Biochemist: The target is a thioredoxin family protein from an unclassified Algoriphagus, with this sequence: MSTLPKTKVKILHSSCCSIFPPIREQVERVAAGKNIQVEVEELSEMKDTMLYGALRFPSLVIHGKVYSYDEYAEDEKLVALLK

The starting antibody Fv, numbered sequentially along each chain, is: VH: QVQLPESGPRLVKPSETLSLTCSVSGESITDSDYSWTWIRQHPGKGLEWIGNIDYSGSTDYSPSLKTRLTISIDTSKNQFYLRLNSATAADTAVYYCARVRLYIGIEGPRPTGMDVWGQGTTVTVSS VL: DIVMTQSPLSLPVTPGEPASISCRSSQSLLDNNGPNFLDWYLQKPGQSPQLLIYLAMFRASGVPDRFSGSGSGTYFTLKISRVEAEDVGVYYCMQSLEYPLTFGQGTKVEIK

Modelled complex:
């Protein structure tokens, strides 16, 4: 299989909570449906998440921009961010 | 693990160009989490920022050096460079390269934390 | 340009005792919706600088917890709860809110 450029996706979680929505699974699923290669990293400690200026959690970092997950939770909106 | 050795001539004659290379190992220079920095330290003095470059080639320069300064990047070699034209004795210093972590905010990336530094190279500008 | 002013410039210390270094900026380093863009660095004798604290309060990887940063706006403090012999060197604050990035003058910490 040829190597395609991977889209880096960071999932930012609140440091106060241990139960996370299955966002990684969703990202991987919608990316595969559009033949988009992704590299997913999940961050939850404040020392890491503070670097991204997120106002709400969970948040996504894609193409150097921060998005609130609740605004892009629908599959169609999420896949549009990955393109 | 990540290392940033600086290299280049240690003696530069006045009016010539000071040229240095920073070789990045242990990670890709194209990682969008970082930008790349040159810093210098004059003998017996503090630290002075020279300039930054990101993976796209976008630069920011110290105003005091801007007219003589070029910072460039070669992603295929995983290196970035410093050129300072018309060198004078005032350019004698230890030169460092460093990796800068980026804060990714709504208004775009900002530098925060130079978390990996090269070992430094002394450049003397003298006849 | 944002001017960074450190105090004291020289700090003789006794091992085991606390130490504190202050840094003032000529403008607030607080981003509207974010943190303070203030770093602390240590340059040990004969070595490259190393990052201690970023965004005013977070310790860099590998930095002992005896180091802490605090402050907001225009006044910041680096504290060492119990100084050790290996903590000697020159400490610098640096602002990264605006270009050009600017350092304080340095605080030389040495054993009495």
């Amino acid at each position: 299989m040829s190597t395609l450029p991977k889209t880096k996706v960071k999932i930012l979680h609140s440091s106060c909570c241990s139960i996370f929505p299955p966002i990684r699974e969703q990202v991987e699923r919608v990316a595969a449906g559009k033949n988009i290669q992704v590299e997913v990293e999940e961050l939850s400690e404040m020392k890491d998440t503070m670097l991204y200026g997120a106002l709400r959690f969970p948040s996504l970092v894609i193409h150097g921009k921060v998005y609130s997950y609740d605004e892009y939770a629908e599959d169609e909106k999420l896949v549009a961010l990955l393109k | 693990q990540v290392q940033l050795p600086e290299s280049g001539p240690r003696l530069v004659k006045p009016s010539e160009t000071l040229s240095l290379t920073c070789s990045v190992s242990g990670e890709s220079i194209t990682d969008s989490d970082y930008s790349w920095t040159w810093i210098r330290q004059h003998p017996g003095k503090g630290l002075e920022w020279i300039g930054n470059i990101d993976y796209s080639g976008s630069t920011d320069y110290s105003p005091s050096l801007k007219t003589r300064l070029t910072i460039s990047i070669d992603t295929s070699k995983n290196q970035f460079y410093l050129r300072l034209n018309s060198a004078t004795a005032a350019d004698t210093a230890v030169y460092y390269c460093a990796r800068v972590r980026l804060y990714i905010g709504i208004e775009g990336p900002r530098p925060t934390g130079m978390d990996v530094w090269g070992q430094g190279t002394t450049v003397t500008v003298s006849s | 340009d944002i001017v960074m002013t450190q105090s004291p410039l020289s700090l003789p210390v006794t091992p085991g005792e606390p130490a504190s270094i202050s840094c003032r900026s000529s403008q607030s380093l607080l981003d509207n919706n974010g943190p303070n863009f203030l770093d602390w660095y240590l340059q040990k004798p004969g070595q490259s600088p190393q990052l201690l604290i970023y965004l005013a309060m977070f310790r860099a990887s590998g930095v002992p917890d005896r180091f802490s940063g605090s402050g907001s706006g225009t006044y910041f403090t680096l504290k060492i709860s119990r100084v050790e012999a290996e903590d000697v060197g020159v400490y610098y604050c640096m602002q990264s809110l605006e270009y050009p990035l600017t350092f304080g003058q340095g605080t030389k910490v040495e054993i009495k």

Structural biologist: All structures and outcomes here are computed predictions, and none has been confirmed by experiment.

Biochemist: What does the first trial, VH Tyr103Phe, do?

Structural biologist: Predicted affinity is about the same, so tyrosine stays. Either ring at this CDR-H3 position rests against target Met50, Leu51 and Gly53, suggesting the hydroxyl is dispensable. The variant also gains a hydrogen bond from VH Asp33 to target Tyr52, without evident benefit.

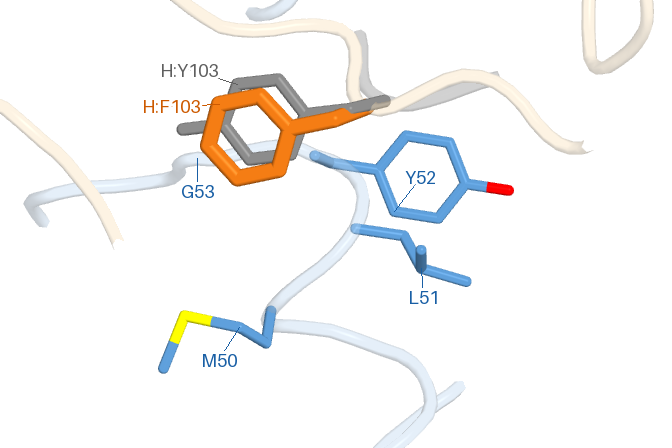
VH Tyr103Phe beside target Met50, Leu51, Tyr52 and Gly53, with the old side chain gray, the new one orange and target residues blue. In every panel, a dashed line is a polar contact in that particular model; the description keeps to bonds found in a majority of the models.

Biochemist: And VH Pro109Asn, in the same loop?

Structural biologist: Predicted affinity is higher, making this the best design so far. Proline has no steady target contact, and asparagine only grazes target Gly64. However, VH Tyr103 now meets target Tyr52, while VH Ile104 gains a backbone hydrogen bond to target Gly53 and contact with Gly64. Removing proline's constraint may let the loop settle closer.

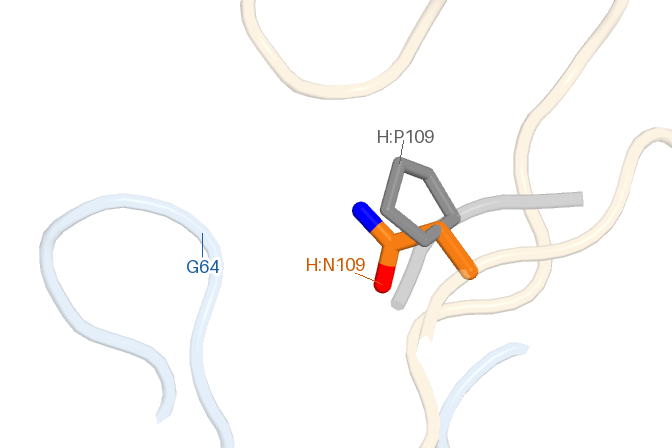
VH Pro109Asn near target Gly64.

Biochemist: What about VH Glu107Asn?

Structural biologist: It is level by the score and is not kept. Neither side chain at this CDR-H3 position engages the target steadily, so the charge seems unimportant. VH Ile104 loses its contact with target Gly64 at no apparent cost.

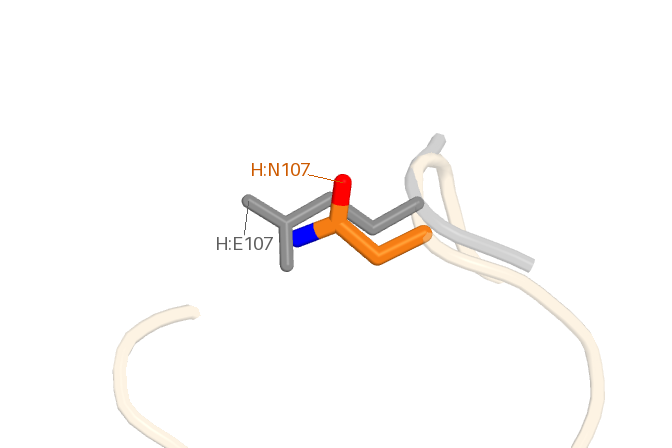
VH Glu107Asn, with no target residue close enough to draw.

Biochemist: How does VH Tyr103Ala fare with VL Tyr54Trp?

Structural biologist: Predicted affinity is far lower, and the pair is dropped. Alanine removes the ring lying against target residues Met50 through Gly53. VL Tyr54, a framework residue, hydrogen-bonds to the backbone of target Lys47 and touches Leu51; tryptophan is bulkier and lacks the hydroxyl. The variant has no reliable placement, and either mutation could be responsible.

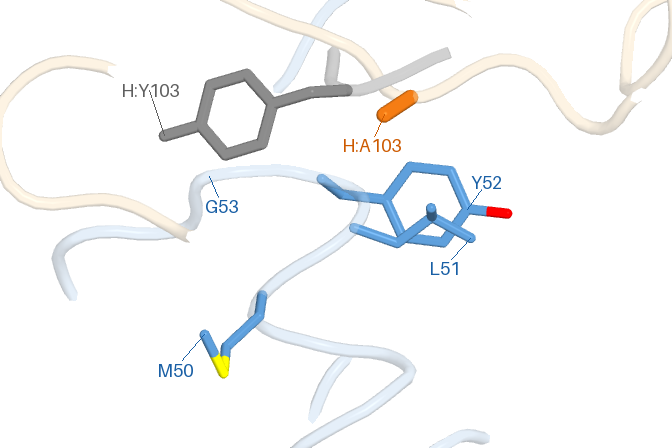
VH Tyr103Ala with target Met50, Leu51, Tyr52 and Gly53.

Biochemist: And VH Tyr103Asp with VL Phe58Asn?

Structural biologist: That is far inferior by the score, with an uncertain binding mode. VL Phe58, in CDR-L2, normally covers Met46, Lys47 and Met50 on a target helix. Both mutations replace rings with small polar groups, which probably suit this largely nonpolar surface poorly.

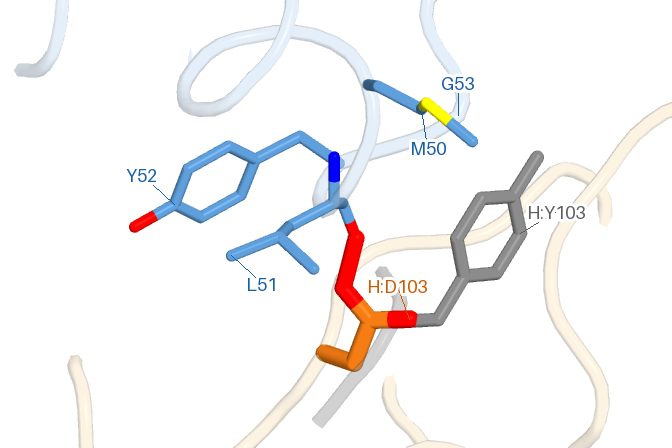
VH Tyr103Asp against target Met50, Leu51, Tyr52 and Gly53.

Biochemist: What happens with VH Asp33Glu and VH Leu102Phe?

Structural biologist: Predicted affinity is much lower, and the complex cannot be modelled confidently. VH Asp33, in CDR-H1, forms a salt bridge with Lys10 on a target strand, while VH Leu102, in CDR-H3, brushes target Leu51. Glutamate keeps the charge but reaches farther, and phenylalanine adds bulk, so either might disturb the fit.

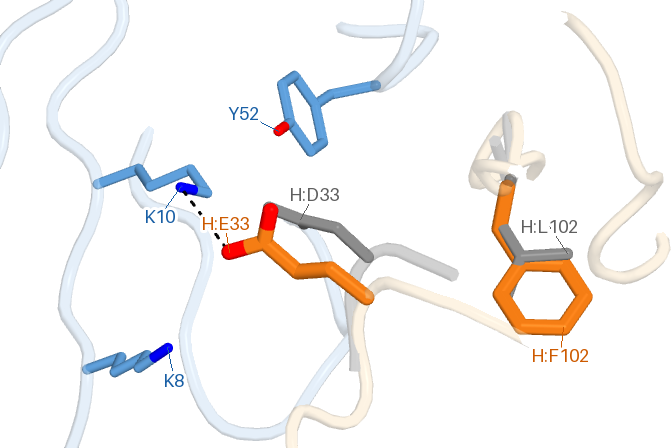
VH Asp33Glu and Leu102Phe with target Lys8, Lys10 and Tyr52.

Biochemist: How about VH Asp33Asn with VH Tyr103His?

Structural biologist: By the score this is greatly inferior, and its docking is unresolved. Asparagine lacks the charge that pairs with target Lys10, and histidine offers target Met50 and Leu51 a smaller, more polar ring. The two effects cannot be separated.

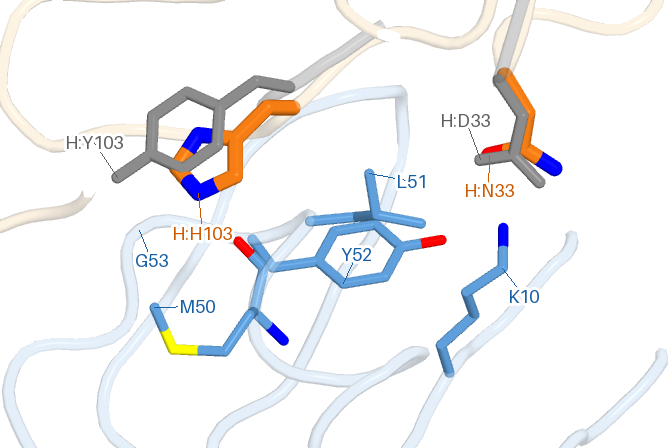
VH Tyr103His and Asp33Asn, laid onto the earlier design's pose, with target Lys10, Met50, Leu51, Tyr52 and Gly53.

Biochemist: What does VH Gly113Asn do in CDR-H3?

Structural biologist: It is superior by the score and joins Pro109Asn in the best design so far. Glycine makes no steady contact, whereas asparagine lightly touches target Leu51. VL Leu55 also gains contact with that leucine, while VH Tyr103 loses target Met50. Tighter enclosure of target Leu51 may explain the gain.

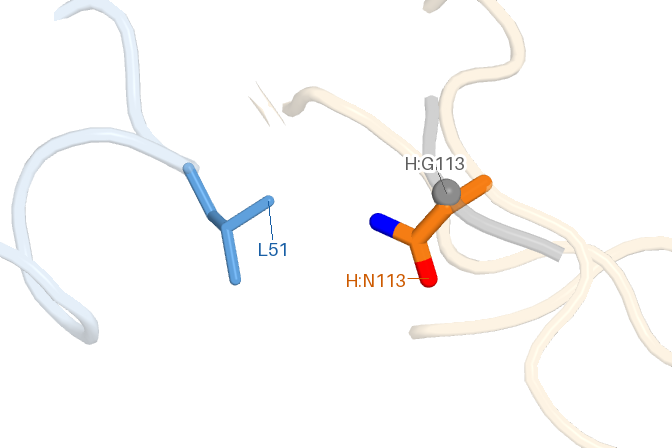
VH Gly113Asn beside target Leu51.

Biochemist: And VH Leu102Lys with VL Pro35Asp?

Structural biologist: Predicted affinity is far lower, with no dependable model of the complex. The original leucine skims target Leu51, and the CDR-L1 proline sits against target Met50. Charges beside these hydrophobic residues are plausibly costly, though losing proline could also reshape its loop.

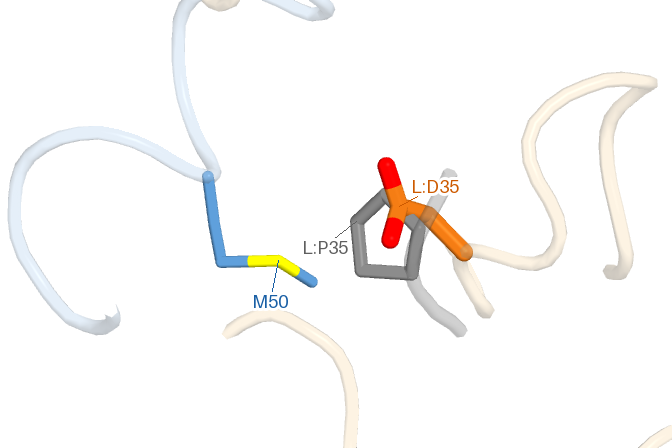
VL Pro35Asp near target Met50.

Biochemist: What does VH Glu107Asn do on this newer background?

Structural biologist: Predicted affinity is again essentially unchanged, and glutamate stays. Neither residue makes steady contact with the target.

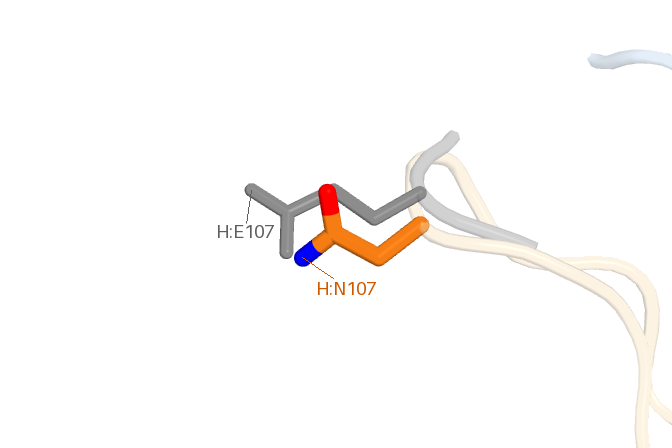
VH Glu107Asn, with no target residue within drawing range.

Biochemist: What of VL Tyr54Arg with VL Leu55Tyr?

Structural biologist: The pair is far inferior by the score, and its position on the target is uncertain. VL Tyr54 bonds to the backbone of target Lys47, and VL Leu55, in CDR-L2, nestles against target Met50 and Leu51. Arginine brings positive charge near a lysine, while the new tyrosine may crowd the helix.

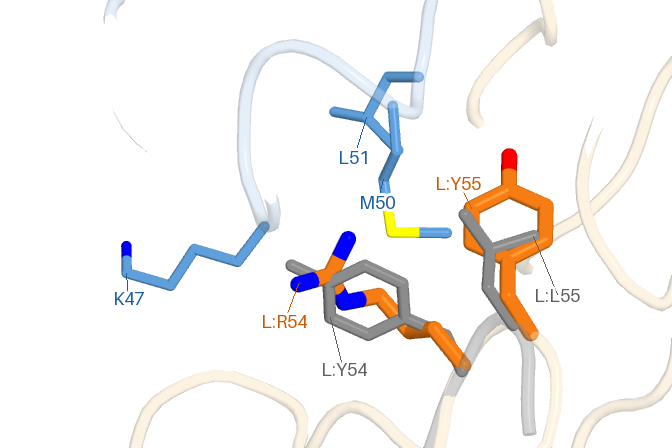
VL Leu55Tyr and Tyr54Arg with target Lys47, Met50 and Leu51.

Biochemist: And VH Ile106Gln with VL Leu101Phe?

Structural biologist: Predicted affinity is comparable, so neither is kept. In CDR-H3, isoleucine contacts target Leu55 and Val66; glutamine keeps the first, gives up the second and hydrogen-bonds to the backbone of target Gly53. Meanwhile, VH Arg101 loses a hydrogen bond to target Tyr52, perhaps offsetting that. Neither CDR-L3 residue at VL position 101 touches the target steadily.

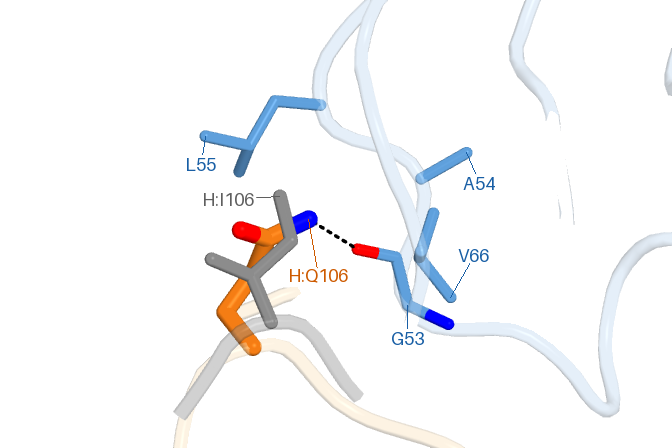
VH Ile106Gln with target Gly53, Ala54, Leu55 and Val66.

Biochemist: How does VH Asp33Trp fare with VL Phe58Glu?

Structural biologist: Much lower predicted affinity results, with no trustworthy binding geometry. Tryptophan cannot form the salt bridge to target Lys10, and glutamate puts a charge where a ring covered target Met46 and Met50. Either loss could matter.

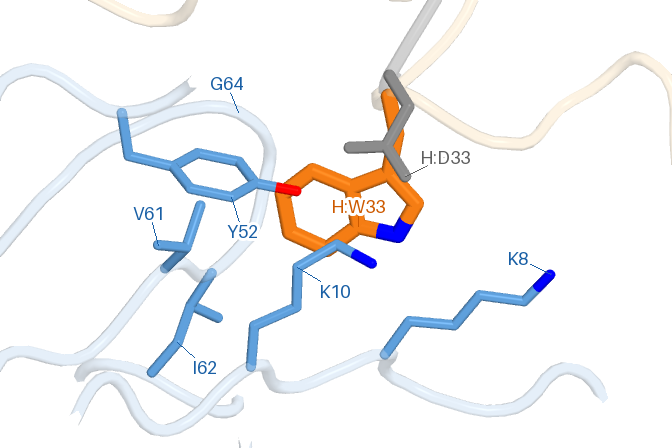
VH Asp33Trp with target Lys8, Lys10, Tyr52, Val61, Ile62 and Gly64.

Biochemist: What about VH Leu102Arg with VL Phe58Tyr?

Structural biologist: This is far inferior by the score. Yet arginine grazes target Leu51 just as leucine does, and tyrosine retains phenylalanine's contacts with target Met46, Lys47 and Met50. The contacts do not explain the drop.

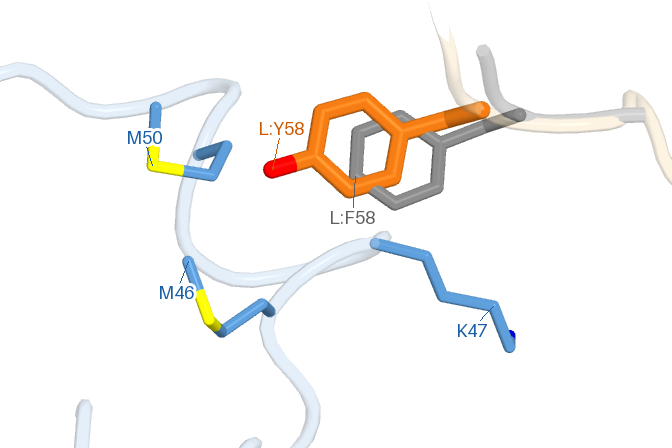
VL Phe58Tyr against target Met46, Lys47 and Met50.

Biochemist: And VH Ser32Gly with VH Ile106Gln?

Structural biologist: Predicted affinity is higher, and both are carried forward. In CDR-H1, glycine gives up serine's faint contact with target Gly64. Glutamine again trades contact with target Val66 for the Gly53 backbone bond, but here VH Arg101 keeps its bond to target Tyr52. That may help, although neither mutation appears alone, so the credit stays with the pair.

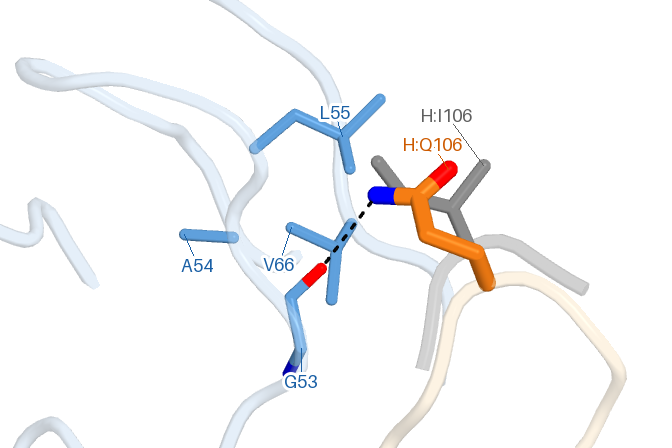
VH Ile106Gln beside target Gly53, Ala54, Leu55 and Val66.

Biochemist: Which design is best overall?

Structural biologist: The one combining VH Ser32Gly, Ile106Gln, Pro109Asn and Gly113Asn. Its interface is confidently modelled, and its predicted affinity is far higher than the starting design's.

Its sequence is: VH: QVQLPESGPRLVKPSETLSLTCSVSGESITDGDYSWTWIRQHPGKGLEWIGNIDYSGSTDYSPSLKTRLTISIDTSKNQFYLRLNSATAADTAVYYCARVRLYIGQEGNRPTNMDVWGQGTTVTVSS VL: DIVMTQSPLSLPVTPGEPASISCRSSQSLLDNNGPNFLDWYLQKPGQSPQLLIYLAMFRASGVPDRFSGSGSGTYFTLKISRVEAEDVGVYYCMQSLEYPLTFGQGTKVEIK

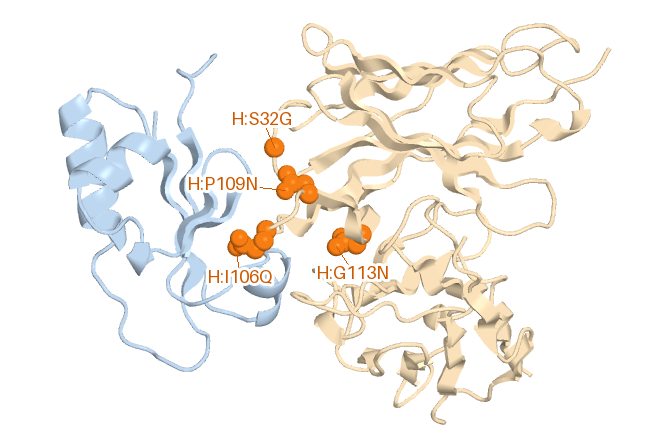
The whole final complex, with the target pale blue, the binder pale orange and side chains that differ from the start as orange spheres.

Biochemist: What does this target want from a binder?

Structural biologist: The predictions favor nonpolar cover for the target helix bearing Met46, Met50 and Leu51, supplied by VL Pro35, Leu55 and Phe58 and by tyrosine or phenylalanine at VH position 103. VL Tyr54 adds a hydrogen bond to the backbone of target Lys47, and VH Asp31 and Asp33 pair with target Lys8 and Lys10.

Hydrogen bonds secure the target loop beyond the helix: VH Ile104 binds the backbone of target Leu51 and Gly53, VH Gln106 the backbone of target Gly53, and VH Arg101 target Tyr52. Asparagines are favored at VH positions 109 and 113, apparently for helping other residues fit.

The predictions argue against small or polar replacements for the rings, new charges beside the helix, and changes to VH Asp33 or Leu102. Those warnings all come from paired mutations, so the cost of each alone remains uncertain.